The target was thymidylate kinase from Vibrio: MFIVIEGVDGAGKSEQISRVCSYFASLGFDVEITREPGGTPAAEAIRSVLLDDSFEEVIHSETEMLLFLASRNQHYKNKIKENLQKGKFVVCDRFEPSTYVYQCMNDNSLFSSYNALKKAIGFKCEPDLTFVLDIPYETYEERMISRGKRNRLDPNGKEDFDKIRNRYKEYCWLNPHAICIDGVGTMDEVFERIKNHLDNESRL

The starting binder was a 115-residue nanobody: QLQLVESGGGLVQAGGSMRLSCAASRNIRHYLMGWHRQAPGKQRELVAKILFTVTAYADSVKGRFTISRDNTKNTVYLQMNSLKVEDTAVYYCAARRLDDTTTYWGQGTQVTVSS

Predicted starting complex, target first:
Amino acid sequence: MFIVIEGVDGAGKSEQISRVCSYFASLGFDVEITREPGGTPAAEAIRSVLLDDSFEEVIHSETEMLLFLASRNQHYKNKIKENLQKGKFVVCDRFEPSTYVYQCMNDNSLFSSYNALKKAIGFKCEPDLTFVLDIPYETYEERMISRGKRNRLDPNGKEDFDKIRNRYKEYCWLNPHAICIDGVGTMDEVFERIKNHLDNESRL
Amino acid sequence: QLQLVESGGGLVQAGGSMRLSCAASRNIRHYLMGWHRQAPGKQRELVAKILFTVTAYADSVKGRFTISRDNTKNTVYLQMNSLKVEDTAVYYCAARRLDDTTTYWGQGTQVTVSS
Repeated sequence: MFIVIEGVDGAGKSEQISRVCSYFASLGFDVEITREPGGTPAAEAIRSVLLDDSFEEVIHSETEMLLFLASRNQHYKNKIKENLQKGKFVVCDRFEPSTYVYQCMNDNSLFSSYNALKKAIGFKCEPDLTFVLDIPYETYEERMISRGKRNRLDPNGKEDFDKIRNRYKEYCWLNPHAICIDGVGTMDEVFERIKNHLDNESRL
Repeated sequence: QLQLVESGGGLVQAGGSMRLSCAASRNIRHYLMGWHRQAPGKQRELVAKILFTVTAYADSVKGRFTISRDNTKNTVYLQMNSLKVEDTAVYYCAARRLDDTTTYWGQGTQVTVSS
């Protein structure tokens, strides 16, 4: 069973992944935790290129999209697919929604190109559930005050944050397997919302 | 309220195969389903369990037994291959809904493996 946890940094993804993993482990099942970009040696090398701030050039959105797809294809075929075939839970920190949101924000034709490339390379992967953790800007800012590091994908101010947030909400509206979860409250309160979907979701 | 009925038990020779079925009286989609067994003079032990598409097995049956489910038939199966005399037991179907603490049990089906 393939589960994806999505959202902005500061939305609580790591805390919820840990809780989802502990829930299924308490039921006596094996859980594989992974992340994107990365998850295999080659995919981690691609991650290093994507996150490197030392380049003195503009990295184009289509270049990023291609690198994310390349990393994702390696990660899926060499780790995710194998663990699913072993009958495990796989919980992944970020997946295709991140590409829709971050690389394809203002260019739906770029996401159409992404989907065409997936088809051309025979990449077929549909998560059983995707949980998008939704938080308002003030919650994001409060949680991110102590982080100390910013990456080039982090939003600049409220307006930029709201575009990212709205793009995630659009993904949930377009994709029936994606569930927008209220990420406000304690991590236990947020997990109870996720658990209620796991216990009662009719699509499973 | 959930009723479980096992079938497919009987006598089989060592090295043989057998398939057990567990029919449920209602939809089992959100149930943790399992097979347990109890040999004479021993405690009941977990054999296999399934939640959605995810499976787990006791070490003693890994690679020999396969649990599966058909939600359209409300049925869970246990395919038992390479049977050993040590697999002789009464096999019980078990179910627990994820939001509940109550476990439902079938009446059991006898599996006897002869040498």

Residues are numbered sequentially along each chain, not by an antibody scheme. All structures and binding outcomes here were computed rather than measured.

The site centred on a hydrophobic patch formed by the target's Met1, Phe24, Phe29 and Phe89. The nanobody covered it mainly with CDR2, through Leu51, Phe52, Val54 and Ala56, while its Lys49 and Thr55 hydrogen-bonded to the target backbone at Leu27 and Gly87. Alongside, CDR1 and CDR3 met the target's C-terminal stretch, Asp199 to Leu204. Each round was built on and compared with the best design so far, the parent.

## Round 1: position 54

Tyrosine in place of Val54 appeared severely detrimental to predicted binding. The valine had nestled among the target's Met1, Phe29, Gly87, Lys88 and Phe89, and with tyrosine the nanobody could not be placed reliably. Probably the ring was too large for that space.

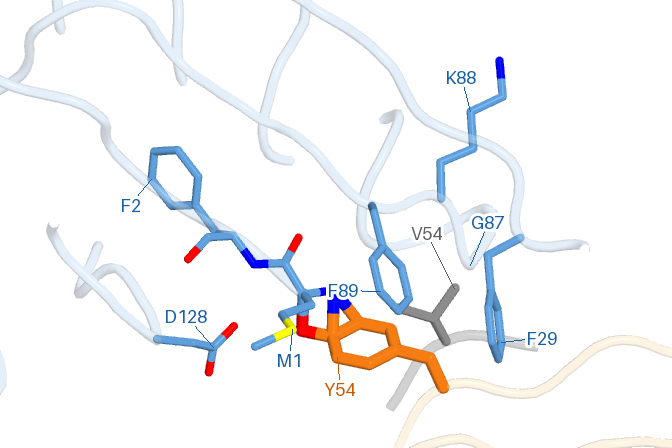
Tyrosine (orange) in place of Val54 (gray), with target residues in blue, including Met1, Phe29 and Phe89. Throughout, dashed lines are the polar contacts of just the one model drawn; the discussion ignores those that don't recur across predictions.

## Round 2: position 99

With glutamate in place of Asp99, the predicted strength of binding shrank. This CDR3 aspartate had only grazed the target's Asp199 and Asn200, and the variant gave no trustworthy complex. A longer acid may have brought its charge nearer the target's Asp199.

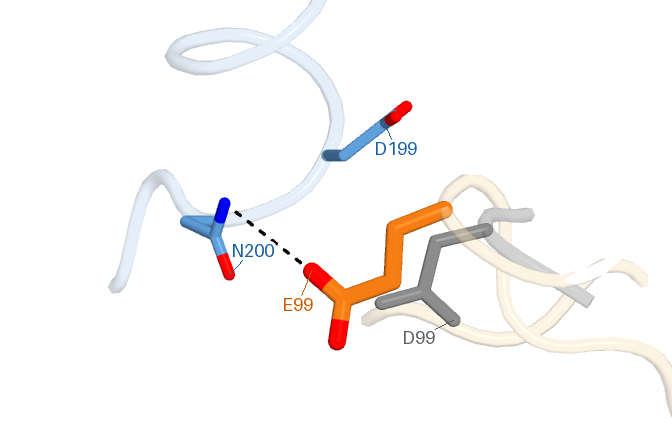
Glutamate in place of Asp99, with the target's Asp199 and Asn200.

## Round 3: position 97

Tyrosine in place of Arg97 sent predicted affinity sharply down. The arginine had hydrogen-bonded from CDR3 to the target's Asn200, and after the mutation the binding mode was uncertain. Tyrosine lacks the flexibility and positive charge that plausibly suited this acidic stretch.

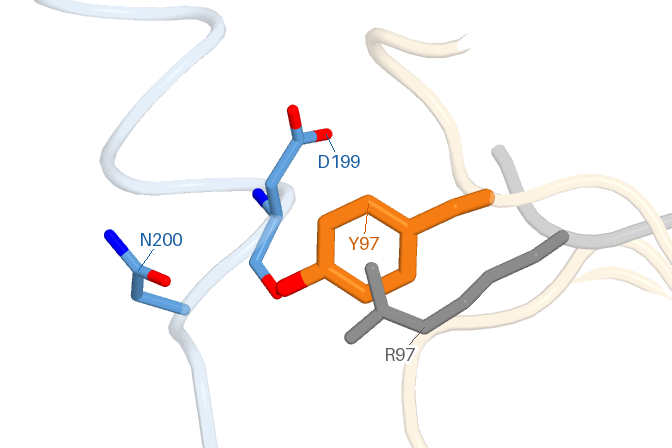
Tyrosine in place of Arg97, with the target's Asp199 and Asn200.

## Round 4: positions 52, 53 and 96

With methionine in place of Phe52, isoleucine in place of Thr53 and methionine in place of Arg96, modelled binding deteriorated badly. Phe52 had rested against the target's Met1, Phe89 and Leu204, whereas the other two made only glancing contact. No dependable arrangement emerged. Losing the ring was the obvious suspect, but the mutations could not be separated.

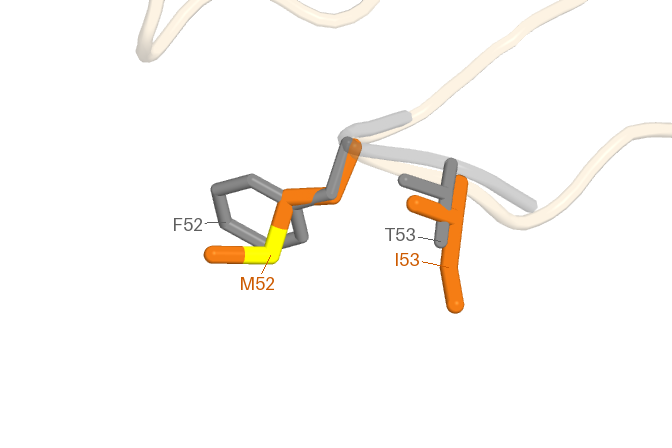
Methionine in place of Phe52 and isoleucine in place of Thr53, with the parent laid onto the new pose and no target residue close enough to draw.

## Round 5: position 54

The predicted effect of alanine in place of Val54 was strongly positive. Alanine kept only the valine's contacts with the target's Phe29 and Phe89, so touching fewer residues was no handicap. Taken with the tyrosine result, this suggested a tight spot where a methyl group let CDR2 settle more comfortably. The variant became the parent.

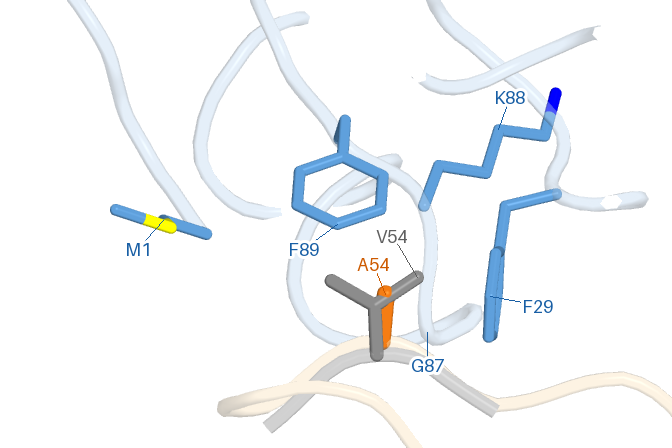
Alanine in place of Val54, with the target's Met1, Phe29, Gly87, Lys88 and Phe89.

## Round 6: position 99

Glycine in place of Asp99 appeared beneficial to computed binding. The aspartate had brushed the target's Asp199 and Asn200, and glycine just as lightly brushed Lys195 and Asp199, so contacts explained little. Removing a negative charge beside an acidic surface would fit both this and the glutamate result, though backbone freedom may also have helped. Gly99 was carried forward.

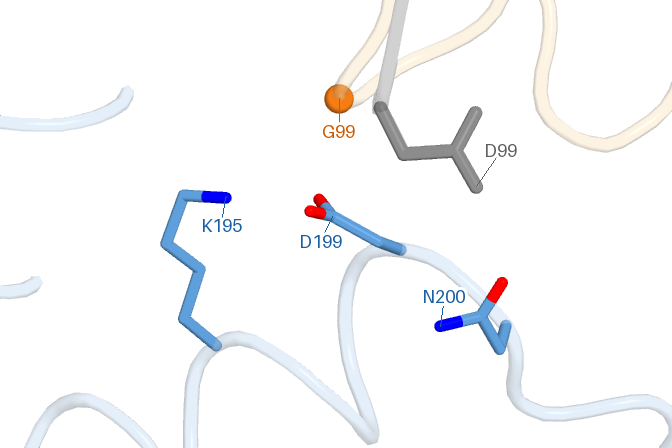
Glycine in place of Asp99, with the target's Lys195, Asp199 and Asn200.

## Round 7: positions 30, 32 and 53

With arginine in place of His30, isoleucine in place of Leu32 and serine in place of Thr53, predicted binding persisted at about the same strength. In CDR1, Arg30 kept the histidine's contacts, adding a hydrogen bond to the target's Leu198 backbone and contact with its Leu204. Ile32 reached the target's Leu27 as well as Phe29, and Ser53 preserved a hydrogen bond to the target's Met1 backbone. However, the nanobody's Arg29 let go of the target's Leu204, perhaps cancelling the gains. The parent stayed.

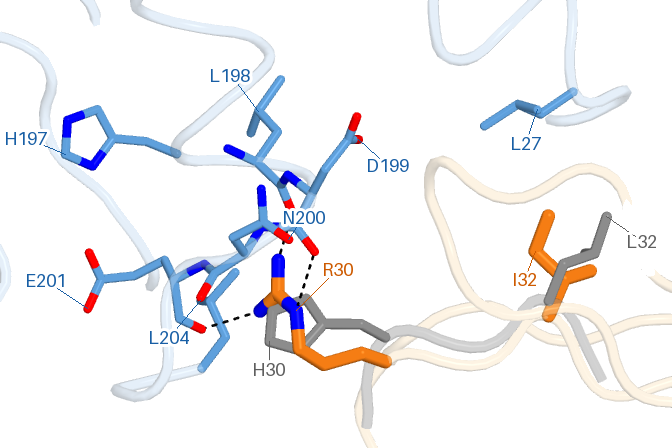
Arginine in place of His30 and isoleucine in place of Leu32, with target residues including Leu27, Leu198, Glu201 and Leu204.

## Round 8: positions 29, 30 and 56

Lysine in place of Arg29, arginine in place of His30 and tyrosine in place of Ala56 brought predicted affinity down. Lys29 held the target's Leu204 as arginine had, Arg30 made the same additions as before, and Tyr56 lay against the target's Phe29 like the alanine. The contacts did not account for the decline, and the set was dropped.

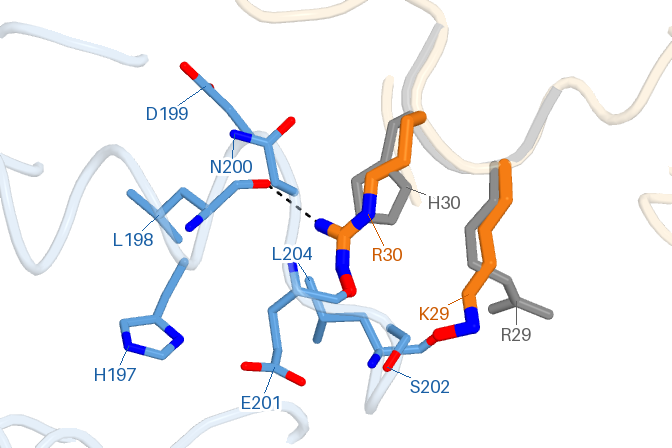
Arginine in place of His30 and lysine in place of Arg29, with target residues including Leu198, Glu201 and Leu204.

## Round 9: position 102

The takeaway for glutamine in place of Thr102 was that modelled binding held steady. Neither side chain at this CDR3 position engaged the target consistently, which probably explained the indifference. The threonine was retained.

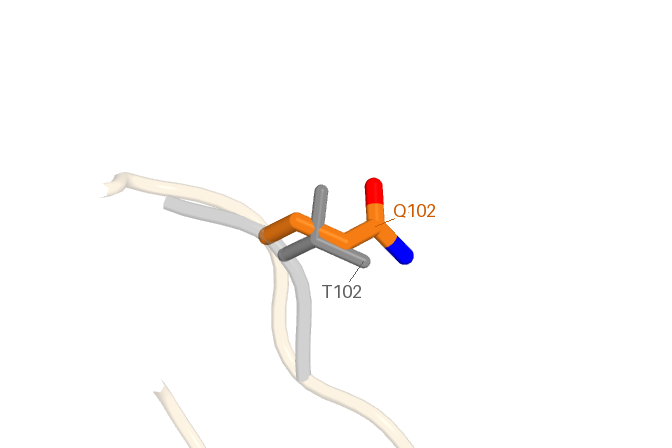
Glutamine in place of Thr102, with no target residue near enough to show.

## Round 10: positions 30, 32 and 52

The combined effect of arginine in place of His30, isoleucine in place of Leu32 and tryptophan in place of Phe52 on predicted binding was positive. The larger ring kept the target's Met1, Phe89 and Leu204 and also reached Phe24 and Glu201. Ile32 again added the target's Leu27, while Arg30 now touched only its Asn200.

The hydrogen bonds shifted too. The nanobody's framework residues Arg69 and Asn71 took over from Arg29 at the target's Leu204 backbone, and Arg97 lost its bond to the target's Asn200. This round alone could not apportion credit, and all three mutations entered the parent.

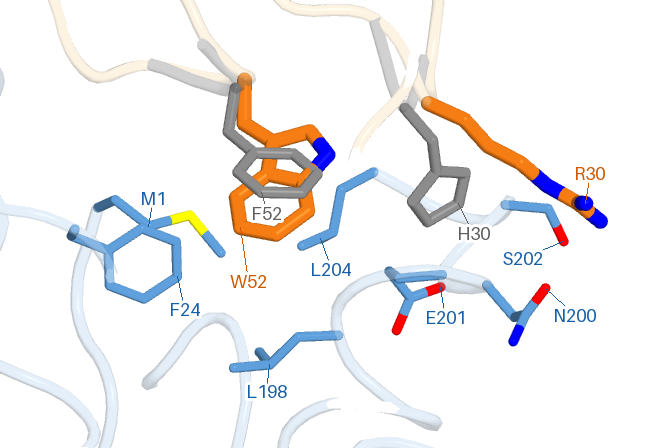
Tryptophan in place of Phe52 and arginine in place of His30, with target residues including Met1, Phe24, Asn200 and Leu204.

## Round 11: position 52

Phenylalanine in place of Trp52 appeared detrimental to predicted binding. The smaller ring no longer reached the target's Phe24 or Glu201, and the framework bonds to its Leu204 vanished. Hydrogen bonds from Arg30 to the target's Glu201 backbone and from Arg97 to its Asn200 formed but did not compensate. This reversion isolated a contribution from tryptophan, whose indole presumably bridged the patch and the C-terminal tail better. Trp52 stayed.

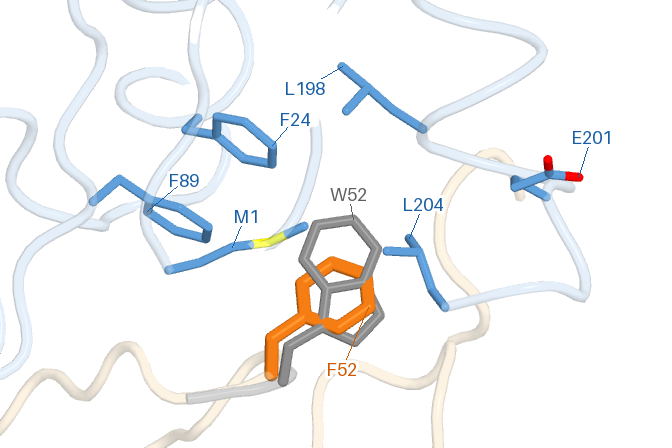
Phenylalanine in place of Trp52, with target residues including Met1, Phe24, Phe89 and Glu201.

## Round 12: positions 52, 53 and 56

For the variant with phenylalanine in place of Trp52, serine in place of Thr53 and tyrosine in place of Ala56, expected binding strength shrank. The indole's extra contacts and the framework hydrogen bonds disappeared again. Ser53 still bonded to the target's Met1 backbone, while Tyr56 only skimmed the target's Gly28 and Phe29, where alanine had sat against Phe29. Losing tryptophan may have been explanation enough, and the parent was kept.

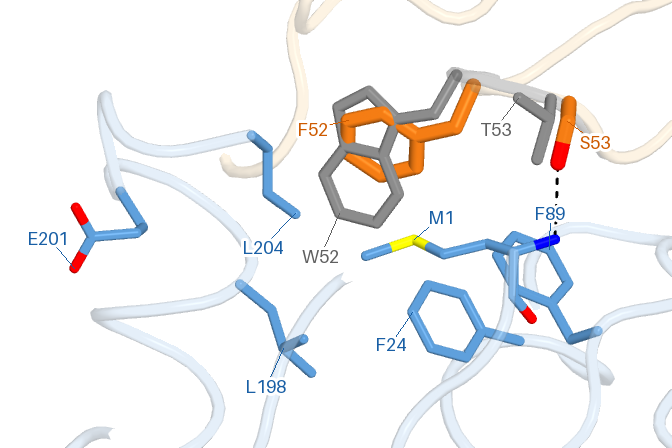
Phenylalanine in place of Trp52 and serine in place of Thr53, with target residues including Met1, Phe24, Phe89 and Leu204.

## Round 13: positions 30, 52 and 54

Threonine in place of Arg30, histidine in place of Trp52 and phenylalanine in place of Ala54 drove predicted affinity far down. In the parent, Arg30 had met the target's Asn200 and the other two its hydrophobic patch; the variant had no convincing placement. A smaller, more polar ring at 52 and bulk at 54 were both plausible causes, though neither was isolated.

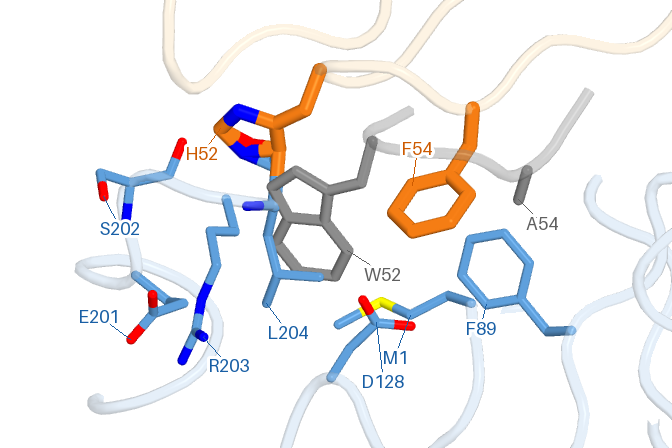
Histidine in place of Trp52 and phenylalanine in place of Ala54, with target residues including Met1, Phe89 and Leu204.

## Round 14: position 53

With phenylalanine in place of Thr53, computed binding held about steady. The hydrogen bond to the target's Met1 backbone gave way to ring contacts with its Met1, Asp128 and Leu204. Elsewhere, Arg30 gained a hydrogen bond to the target's Asn200, and Leu51 lost touch with its Phe89. It looked like an even trade, and Thr53 remained.

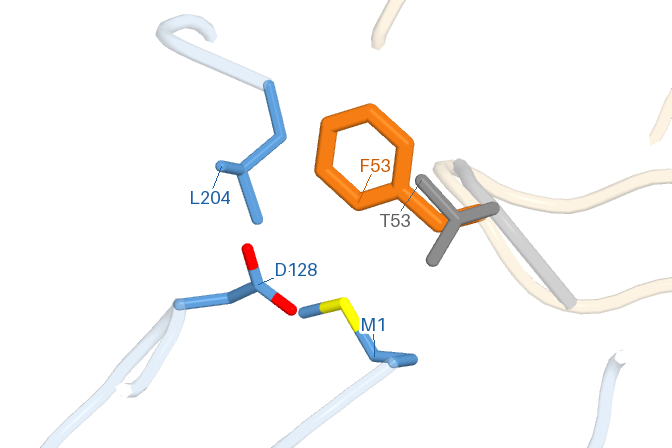
Phenylalanine in place of Thr53, with the target's Met1, Asp128 and Leu204.

## Round 15: position 51

The effect of serine in place of Leu51 on predicted binding was strongly negative. Leucine had spanned the target's Phe24, Phe29 and Phe89, whereas serine reached only Phe29. The nanobody's Ala56 also came off that ring, and the framework bonds to the target's Leu204 were lost. A short polar side chain probably left the aromatic cluster poorly covered and loosened its surroundings.

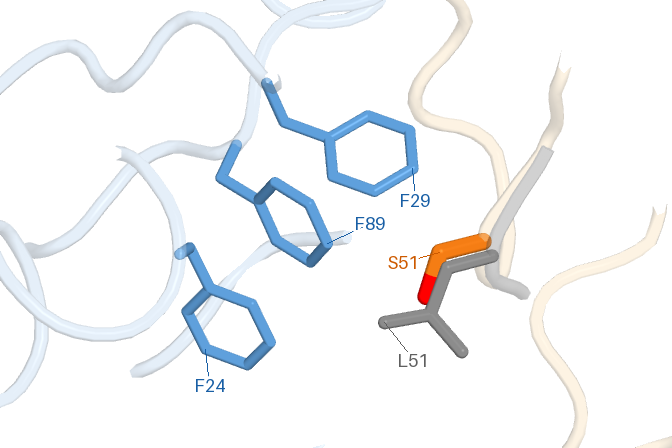
Serine in place of Leu51, with the target's Phe24, Phe29 and Phe89.

## Round 16: positions 51, 53 and 54

Serine in place of Leu51, serine in place of Thr53 and glycine in place of Ala54 together appeared highly detrimental to modelled binding. The original residues had engaged the target's phenylalanine cluster and Met1 backbone, and the variant's position on the target was unreliable. Losing leucine could have sufficed, so glycine's own effect remained unknown.

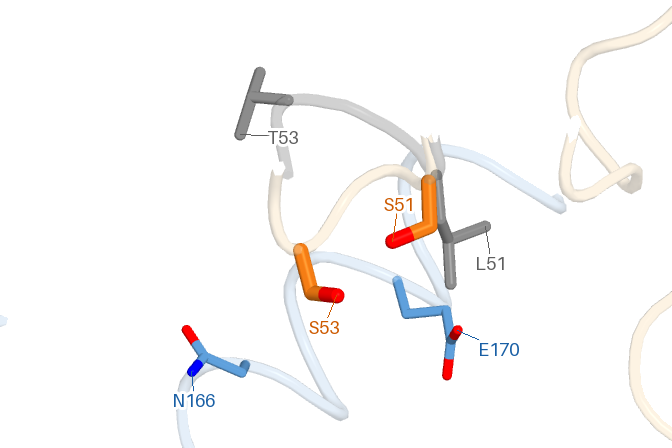
Serine in place of both Leu51 and Thr53, with the parent laid onto the new pose and the target's Asn166 and Glu170 drawn.

## The best design and what the target favored

The best design came from round 10: QLQLVESGGGLVQAGGSMRLSCAASRNIRRYIMGWHRQAPGKQRELVAKILWTATAYADSVKGRFTISRDNTKNTVYLQMNSLKVEDTAVYYCAARRLGDTTTYWGQGTQVTVSS

It differed from the start by Arg30, Ile32, Trp52, Ala54 and Gly99, and was predicted to bind far better, with a confidently modelled interface.

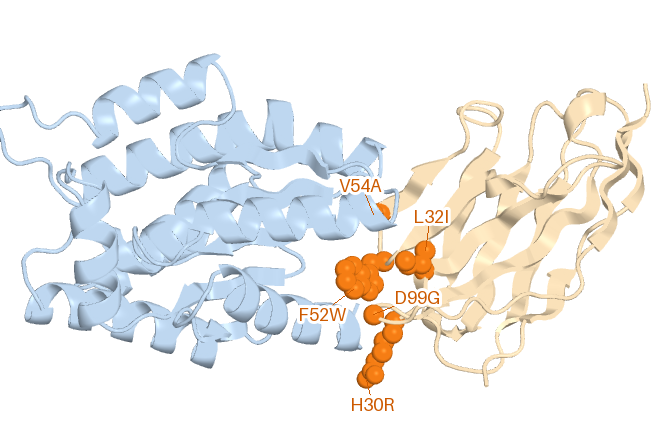
The whole final complex, with the target pale blue, the nanobody pale orange and side chains that differ from the start as orange spheres.

The predictions favored a closely fitted hydrophobic CDR2 over the target's Met1, Phe24, Phe29 and Phe89: leucine at 51 to span the rings, tryptophan at 52 to extend toward the tail, and a small alanine at 54. Around that core, the nanobody's Lys49, Thr53, Thr55, Arg69 and Asn71 hydrogen-bonded to the target backbone. Near the target's Asp199, glycine at binder position 99 was preferred to either acid, while positions 53 and 102 tolerated some change.

In the nanobody, the predictions argued against an aromatic ring at 54, a small polar residue at 51, a smaller ring at 52 and, at least in the starting design, tyrosine at 97. Tyrosine at 56 appeared only in variants predicted to bind worse, but it was never tested alone.